Fitting a nanobody to a flavobacterial DUF3996 protein

The chemical problem at this site is that greasy and polar groups lie side by side. Methionine, valine and aromatic side chains share the surface with acids, bases and loop backbone, and a binder has to cover the first kind without stranding the second. Our target is a DUF3996 domain-containing protein from a Flavobacteriales bacterium, and our binder is a nanobody of 114 residues. Nothing here is measured in a lab: every structure and every effect comes from a computer prediction.

Here is the target: MKKLYLLLFCLLPLSMQAQDYRTAFGVRLGFSKGLTIKHVVQDHQAIEGILSTRWKGYHLIGLYEWHKDMINDLRSGNLCWFYGIGAHVGYYPTVQYYYNPNGVYYTTSVTPVGIDGIIGLEYMFTRFPLVVSLDAKPYFEFIYPGPDFIDVALSARFYIE

And here is the starting nanobody: QVQLVETGGGLVQPGGSLRLSCTASGFTGSIPLMTWYRQAPGKQRELVAVIFTYLGSTNYTDSVRGRFTISRDNTKNMVYLQMNSLKPEDTAVYYCNVGNNSSWGQGTQVTVSS

Predicted starting complex, target first:
């Protein structure tokens, strides 16, 4: 109960900041599936949070991103490319691993931790508060590394008011 | 019903500076961009500058690039146009707008003459 109060109290300042025009929330779909929020902290610099799922596991990802304009025109909209770095923590509630050579295996939960890079394209429409993006997100896990090291996804976000 | 109020215009000599302000109210939903237009006597209204609210990306018509700067207030629905190195060709009534809004304010007169 007290931990819930602390969580709610920490969220109040974020809620007040989310009333500006510089926060967008939506979905990110590709090799993983999830929710994404991006908040522009200063012009062309943003933080992105991703809560995603893949292979019955979950990742919580935080990224800091830099954007560079490519096209910005009243009729064409705003097209930019971006790059960033970040980190993630994952949770796989059921992972099989085994002790070879006997072929015996065990089921356990694991909590991978890693770092992420990201590069992408982002487009903002002139007529709707809609932002779409395409990204490639290479990552490396320090703890319980798996065979995969890249995620590719398409995102759609709307401004939060 | 969107209400747009432009201020800051005036008479200035060539090479001078003015800062225009725009207050927008009465809108609902998100505003993806804010704009400045101008209309010289006998001419059609033309785009001067645009700012995309999300990343703060800006663009300008070629005749003002490097001389004018569009900016906004994140916590108020205000947009500004800083006009430097003014030329007689910049003489016009200046209007702001937001998003796809089709109505206009009264504008503010900018006159550049020696």
């Amino acid at each position: 109960m007290k931990k819930l109060y602390l969580l709610l109290f920490c969220l109040l300042p974020l809620s007040m900041q989310a009333q500006d025009y510089r926060t967008a929330f939506g979905v990110r779909l590709g090799f993983s599936k999830g929710l994404t929020i991006k908040h522009v902290v200063q012009d062309h610099q943003a933080i992105e949070g991703i809560l995603s799922t893949r292979w019955k596991g979950y990742h919580l990802i935080g990224l800091y991103e830099w954007h560079k304009d490519m096209i910005n025109d009243l009729r064409s909209g705003n097209l930019c490319w971006f790059y960033g770095i970040g980190a993630h923590v994952g949770y796989y509630p059921t992972v099989q691993y085994y002790y070879n050579p006997n072929g015996v295996y065990y089921t356990t939960s694991v909590t991978p931790v890693g770092i992420d890079g990201i590069i992408g394209l982002e487009y903002m429409f002139t007529r709707f508060p809609l932002v779409v993006s395409l990204d490639a997100k290479p990552y490396f896990e320090f703890i319980y590394p798996g065979p995969d090291f890249i995620d590719v996804a398409l995102s759609a976000r709307f401004y939060i008011e | 019903q969107v209400q747009l109020v432009e201020t800051g215009g005036g008479l200035v000599q060539p090479g001078g500076s003015l800062r225009l302000s725009c207050t927008a109210s009465g809108f609902t939903g998100s505003i993806p961009l804010m704009t400045w237009y101008r209309q010289a006597p006998g001419k059609q209204r033309e785009l001067v500058a645009v700012i995309f609210t999300y990343l703060g990306s800006t663009n300008y018509t070629d005749s003002v690039r490097g001389r004018f700067t569009i900016s906004r207030d994140n916590t108020k629905n205000m947009v500004y146009l800083q006009m430097n190195s003014l030329k007689p060709e910049d003489t016009a009534v200046y209007y702001c707008n937001v998003g796809n809004n089709s109505s206009w304010g009264q504008g503010t007169q900018v006159t550049v003459s020696s």

Numbering runs straight along each chain, with no antibody scheme. In the starting model, the binder's CDR1 lies against the target's loop from T126 to P129 and the end of its chain. CDR2 reaches across the target's strands and neighbouring loops, while CDR3 touches the target's R127. Each step makes one replacement in the working design, meaning the best design so far, and is compared with it.

We begin in CDR2 with S57->Q, following which the complex is predicted to be far less stable. The binder's serine hydrogen-bonds to the target's H44, D69 and N78. Glutamine is polar too, but its longer arm may overshoot partners that serine reaches at close range. That is only an inference, since the variant yields no reliable pose. The serine stays.

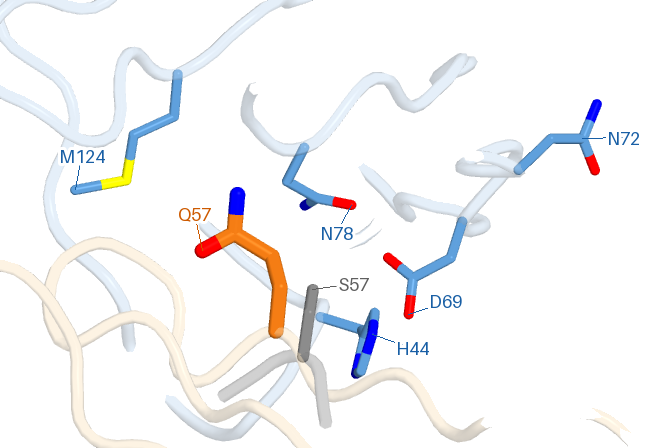
S57->Q near the target's H44, D69 and N78, with the old side chain gray, the new one orange and target residues blue, as in all the close-ups. Here and below, any dashes link polar atoms that lie close in one sampled model; the description keeps to bonds found in a majority of the models.

Here's what P32->Y does in CDR1: it raises predicted affinity. The proline rests against the target's T126 and F128. Tyrosine keeps both contacts, extends to P129 and Y159, and hydrogen-bonds to the backbone of T126 and F128. A ring with a polar tip seems well suited to a loop that offers both nonpolar surface and peptide groups. Nearby contacts shift too: the binder's V50 takes over from L33 against the target's L74, and the binder's F52 picks up the target's F125. Y32 goes into the working design.

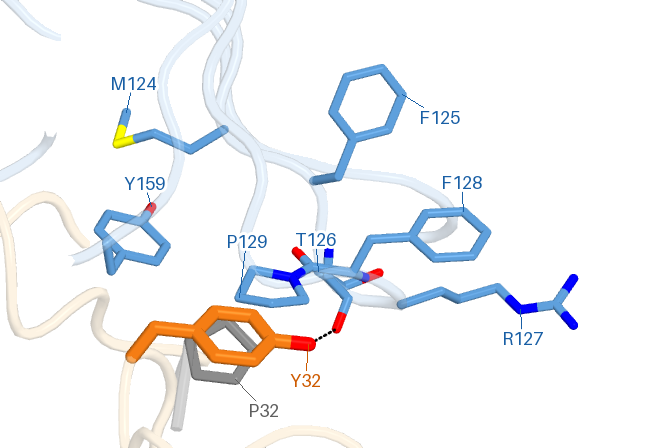
P32->Y beside the target's T126, F128, P129 and Y159.

For S57->Y, predicted binding is much lower. In the working design, the serine hydrogen-bonds to the target's D69 and N78 and touches M124. The tyrosine spreads over the target's H44, K68, D69, N78, C80 and M124 and bonds to the backbone from H67 to D69, yet the serine's original hydrogen bonds are gone. Touching more residues apparently does not make up for losing that compact polar fit, and we keep S57.

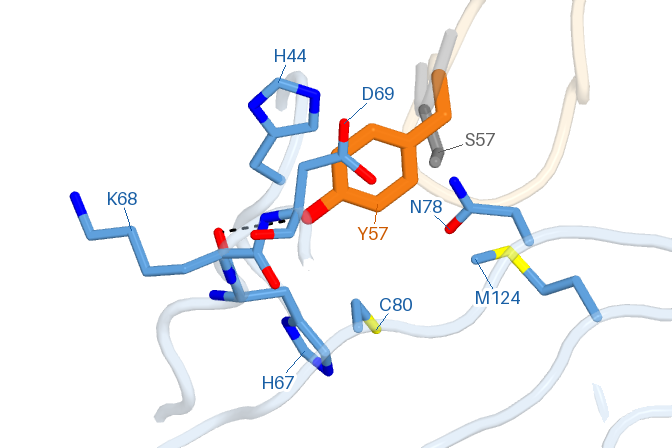
S57->Y among the target's H44, H67, K68, D69, N78 and C80.

The computed effect of Y54->M is strongly unfavorable for binding. Look at what this CDR2 tyrosine does: its backbone hydrogen-bonds to the target's R22, and it nestles among R22, T23, A24, K38, V40, V131 and Y159. Methionine is hydrophobic, but a flexible chain is probably a poor substitute for a broad, rigid ring. There is no trustworthy pose in which to check that, and Y54 remains.

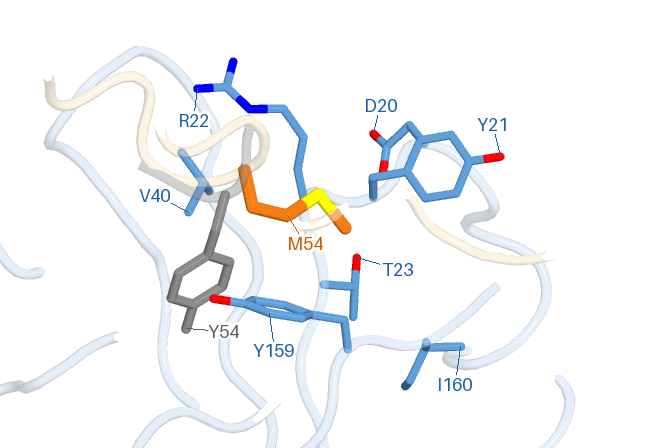
Y54->M laid onto the working design's pose, near the target's R22, T23, V40 and Y159.

F52->S makes predicted binding much weaker. The binder's phenylalanine, also in CDR2, covers the target's G77, N78, M124, F125 and T126, whereas serine only grazes M124. The binder's Y32 also trades its bond to the target's T126 backbone for one to R127. The likely cost is the loss of a large nonpolar face between two stretches of the target, so F52 is retained.

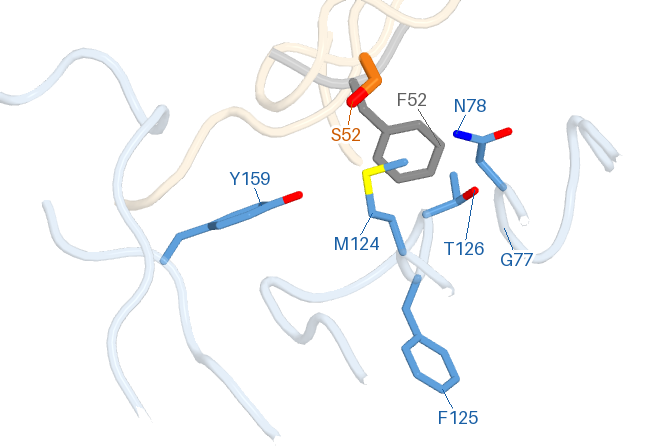
F52->S facing the target's G77, N78, M124, F125 and T126.

Following Y32->K, the modelled complex is less stable. Lysine still reaches the target's P129 and Y159, but it gives up the packing on T126 and F128 and the hydrogen bonds to their backbone. The binder's Y54 also loses touch with the target's K38. Length alone does not seem to be enough here; the ring and its bonds to the loop probably matter. We stay with tyrosine.

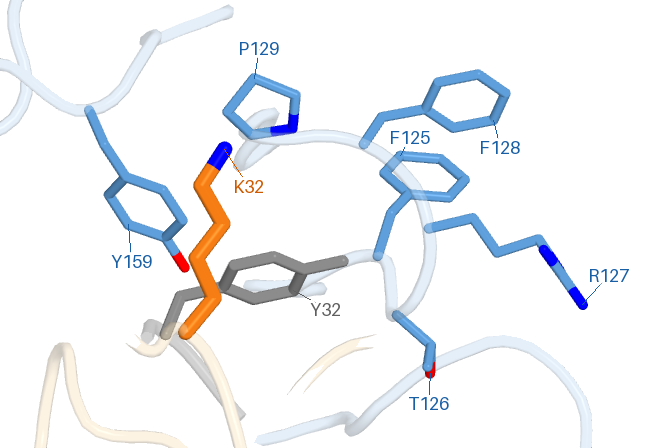
Y32->K alongside the target's T126, F128, P129 and Y159.

Here's what Y54->V does to the binder: it sharply lowers predicted affinity. No dependable pose emerges, so we can only reason from the side chain. Valine is short and branches close to the backbone, and it is unlikely to span the target's A24, K38, V131 and Y159 as tyrosine does. It is set aside.

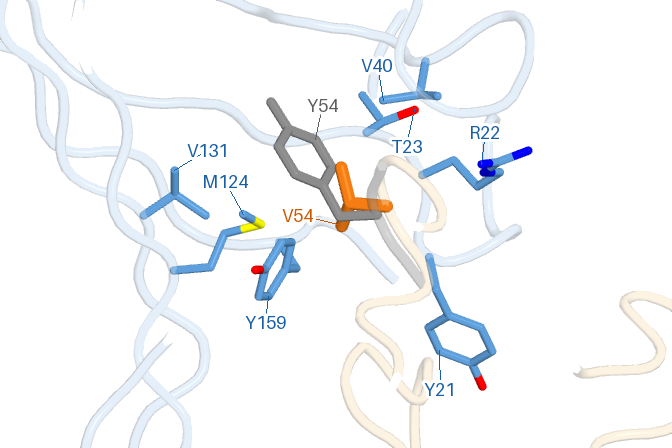
Y54->V superimposed on the working design's pose, with the target's R22, V40, V131 and Y159.

For Y54->P, computed binding is far lower, again without a credible pose. Proline removes the aromatic ring, constrains the backbone and has no amide hydrogen. That could disturb both the packing and the main-chain bond to the target's R22, though we cannot separate those effects. The working design is unchanged.

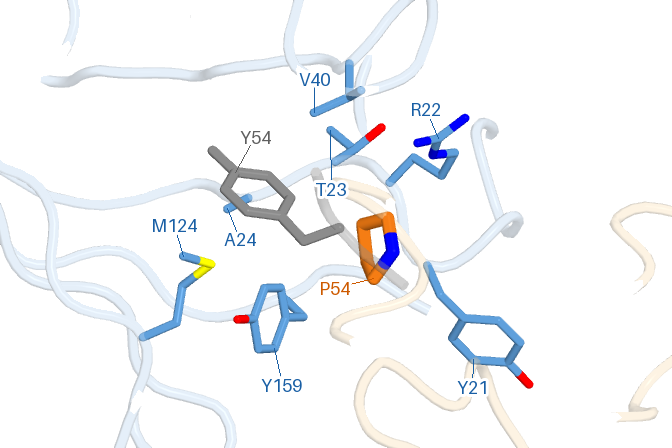
Y54->P placed on the working design's pose, near the target's R22, T23, A24 and V40.

The predicted effect of Y32->W is roughly neutral for binding. Tryptophan packs against the target's F128, P129 and Y159, no longer against T126, and hydrogen-bonds to the backbone of F125 and F128. Like tyrosine, it joins an aromatic face to a hydrogen-bond donor, a combination that proline and lysine both lack. That may be what this loop rewards. With no clear gain, Y32 stays.

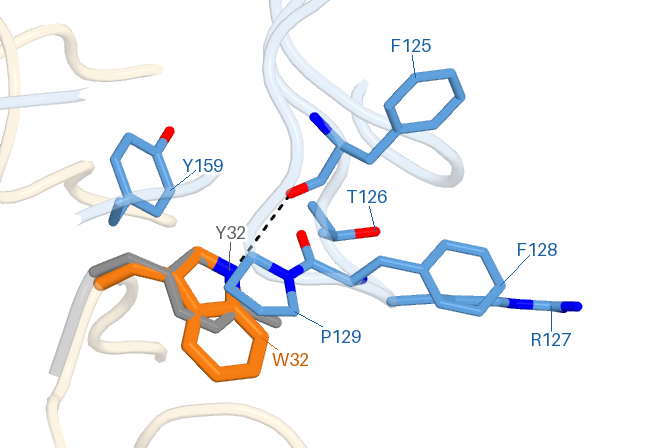
Y32->W against the target's F125, F128, P129 and Y159.

Y54->T makes modelled binding much weaker. Threonine has a hydroxyl, as tyrosine does, but holds it close to the backbone, with little bulk to set against the target's V40, V131 and Y159. The model cannot place this variant with confidence, so unfilled space is a plausible explanation and no more. We keep the tyrosine.

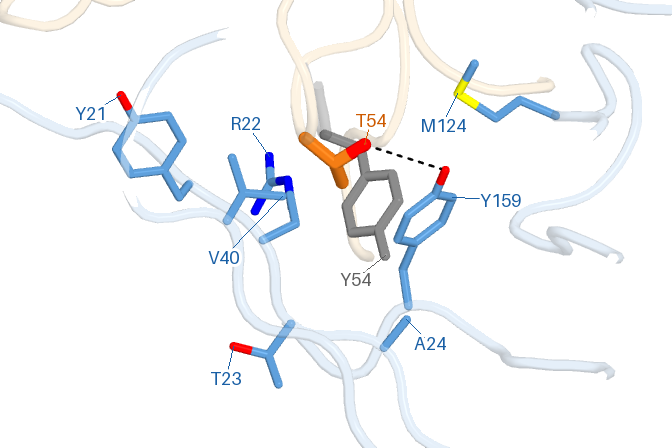
Y54->T near the target's R22, T23, A24, V40 and Y159.

Following S30->E in CDR1, the complex is expected to be far less stable. The binder's serine sits against the target's Y21 and E161, with a backbone hydrogen bond to E161. Glutamate would bring extra bulk and a negative charge next to that acidic chain end. Repulsion is a reasonable guess, but we have no reliable pose to confirm it. S30 stays.

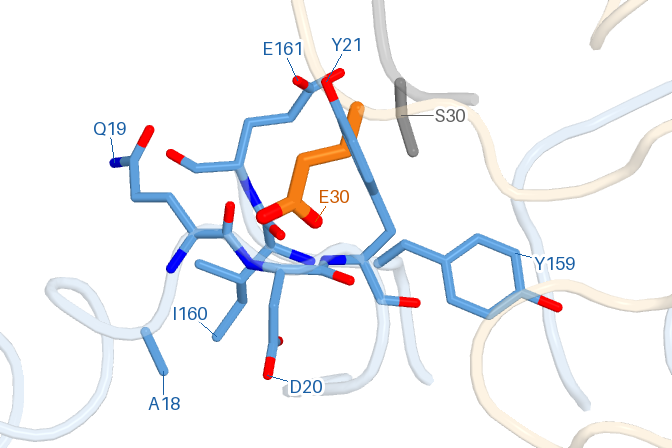
S30->E laid onto the working design's pose, near the target's D20, Y21 and E161.

Here's what S57->Q does now that the binder carries Y32: it greatly lowers predicted affinity, as it did before. This time there is a pose to inspect. Glutamine leans on the target's H44, D69 and M124 but makes neither of the serine's hydrogen bonds to D69 and N78. That supports the idea that the reach of the polar group matters, and serine is kept.

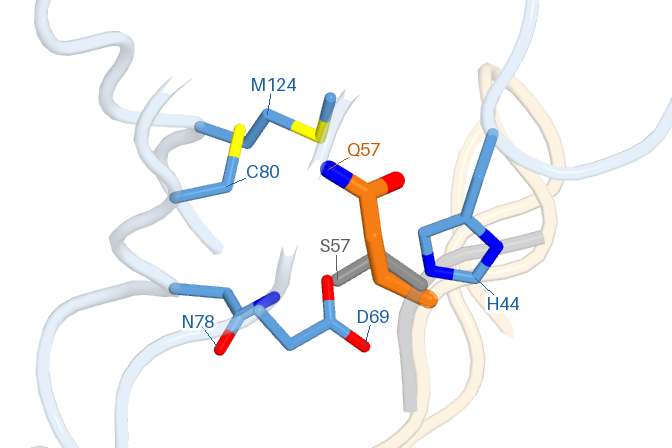
S57->Q with the target's H44, D69, N78 and M124.

For Y54->R, predicted binding is much lower. Arginine keeps contact with the target's V40, V131 and Y159, forms a salt bridge with E122 and hydrogen-bonds to Y159. However, the backbone bond to the target's R22 disappears, along with packing on R22, T23, A24 and K38. The binder's F52 and L55 also lose contact with the target's F125 and M124, respectively. A new salt bridge seems poor compensation for the ring's broad fit, so Y54 stands.

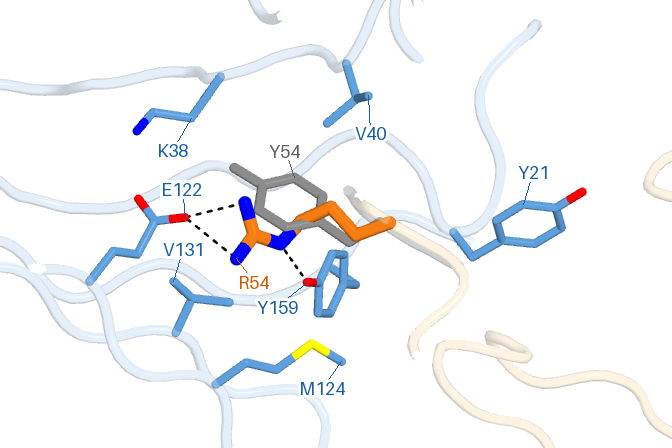
Y54->R among the target's K38, V40, E122, V131 and Y159.

The computed effect of Y54->A is heavily unfavorable for binding, and no convincing pose is found. Alanine can still make main-chain hydrogen bonds in principle, but it leaves just a methyl group where the ring lay across the target's strands. As with the other replacements at this position, the simplest reading is that the ring's shape is needed. We discard the alanine.

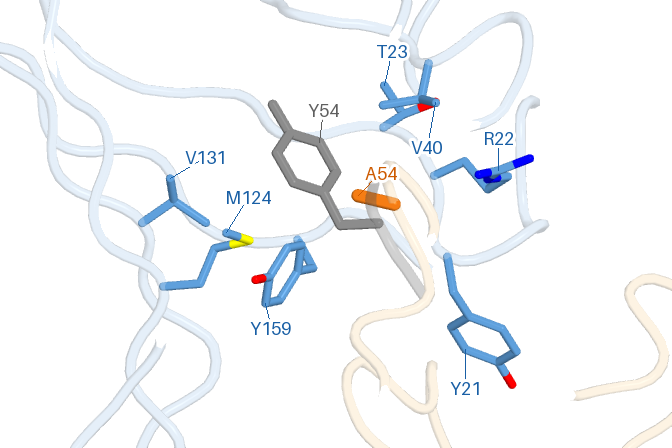
Y54->A overlaid on the working design's pose, with the target's R22, V40, V131 and Y159.

T53->I, in CDR2, makes predicted binding stronger. The threonine's contact is a backbone hydrogen bond to the target's R22. Isoleucine loses that and packs against the target's Y21. Both residues branch near the backbone, so the swap may preserve the local shape while offering more nonpolar surface to the aromatic ring. The binder's Y32 also gains a bond to the target's R127 backbone, but that bond appears in several rejected variants too and is unlikely to be the whole explanation. I53 joins Y32 in the working design.

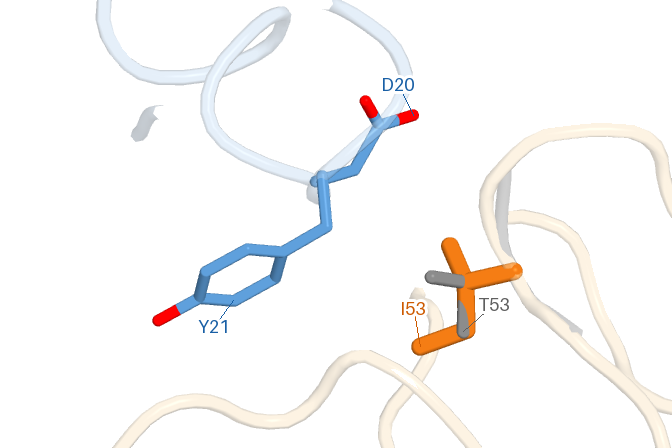
T53->I next to the target's D20 and Y21.

Following S57->M, the predicted complex is much less stable, with no pose we can rely on. Methionine might suit the target's nearby M124, but it cannot stand in for the hydroxyl that bonds to D69 and N78. Glutamine, tyrosine and methionine differ in chemistry, yet all are larger than serine, which suggests that small size matters here. S57 remains.

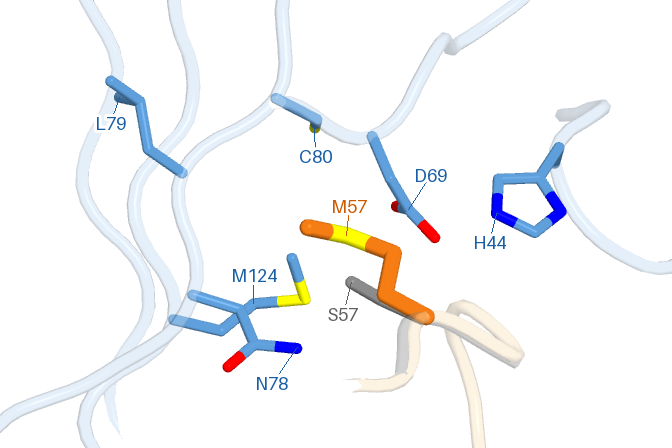
S57->M laid onto the working design's pose, near the target's D69, N78 and M124.

Here's what L33->I does in CDR1: it leaves predicted affinity about the same. Both isomers rest on the target's T126, and the binder's L55 gains a backbone hydrogen bond to the target's H44 with no evident benefit. This contact seems indifferent to where the side chain branches, so the leucine stays.

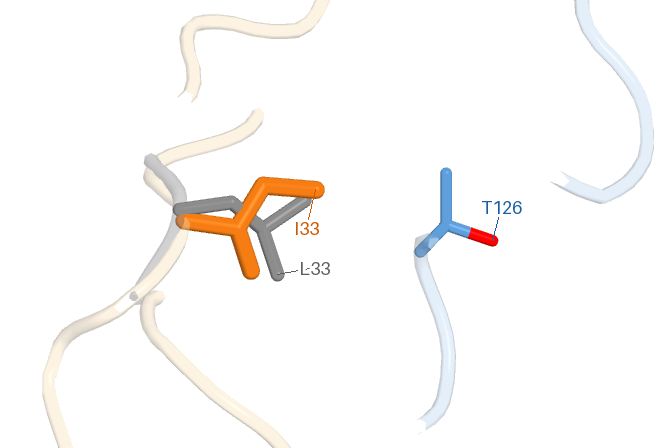
L33->I beside the target's T126.

The best design overall therefore carries P32->Y/T53->I. It is predicted to bind far better than the starting nanobody, and its interface is modelled with confidence.

Its sequence is: QVQLVETGGGLVQPGGSLRLSCTASGFTGSIYLMTWYRQAPGKQRELVAVIFIYLGSTNYTDSVRGRFTISRDNTKNMVYLQMNSLKPEDTAVYYCNVGNNSSWGQGTQVTVSS

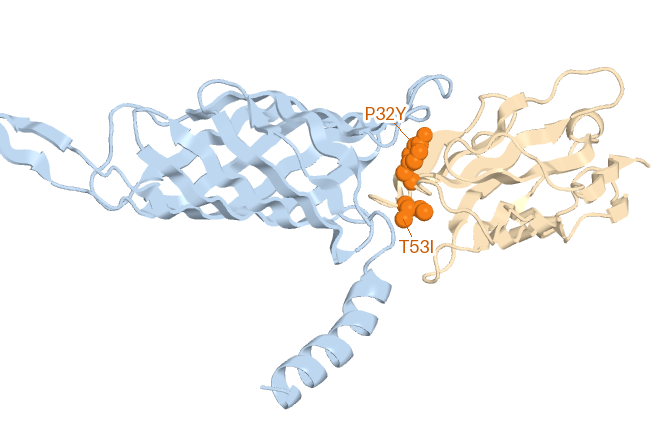
The whole final complex, with the target pale blue, the binder pale orange and the side chains that differ from the start shown as orange spheres.

So what does this target want from a binder? The predictions favor three aromatic anchors. Binder position 54 wants tyrosine, lying among the target's R22 to A24, K38, V40, V131 and Y159. Position 52 wants a broad nonpolar side chain, here phenylalanine, over the target's N78 and M124 to T126. Position 32 wants a ring that can hydrogen-bond to the backbone around the target's F128, and tyrosine and tryptophan serve about equally.

Around those anchors, the predictions favor isoleucine at binder position 53 against the target's Y21, serine at 57 bonding to the target's D69 and N78, and either leucine or isoleucine at 33. They argue against shrinking the side chain at 52, replacing the ring at 54 with anything small, flexible or positively charged, putting lysine at 32, enlarging 57, or placing glutamate at 30 beside the target's E161. In these models, new contacts, even a salt bridge, do not pay for giving up a well-seated ring or a close polar fit.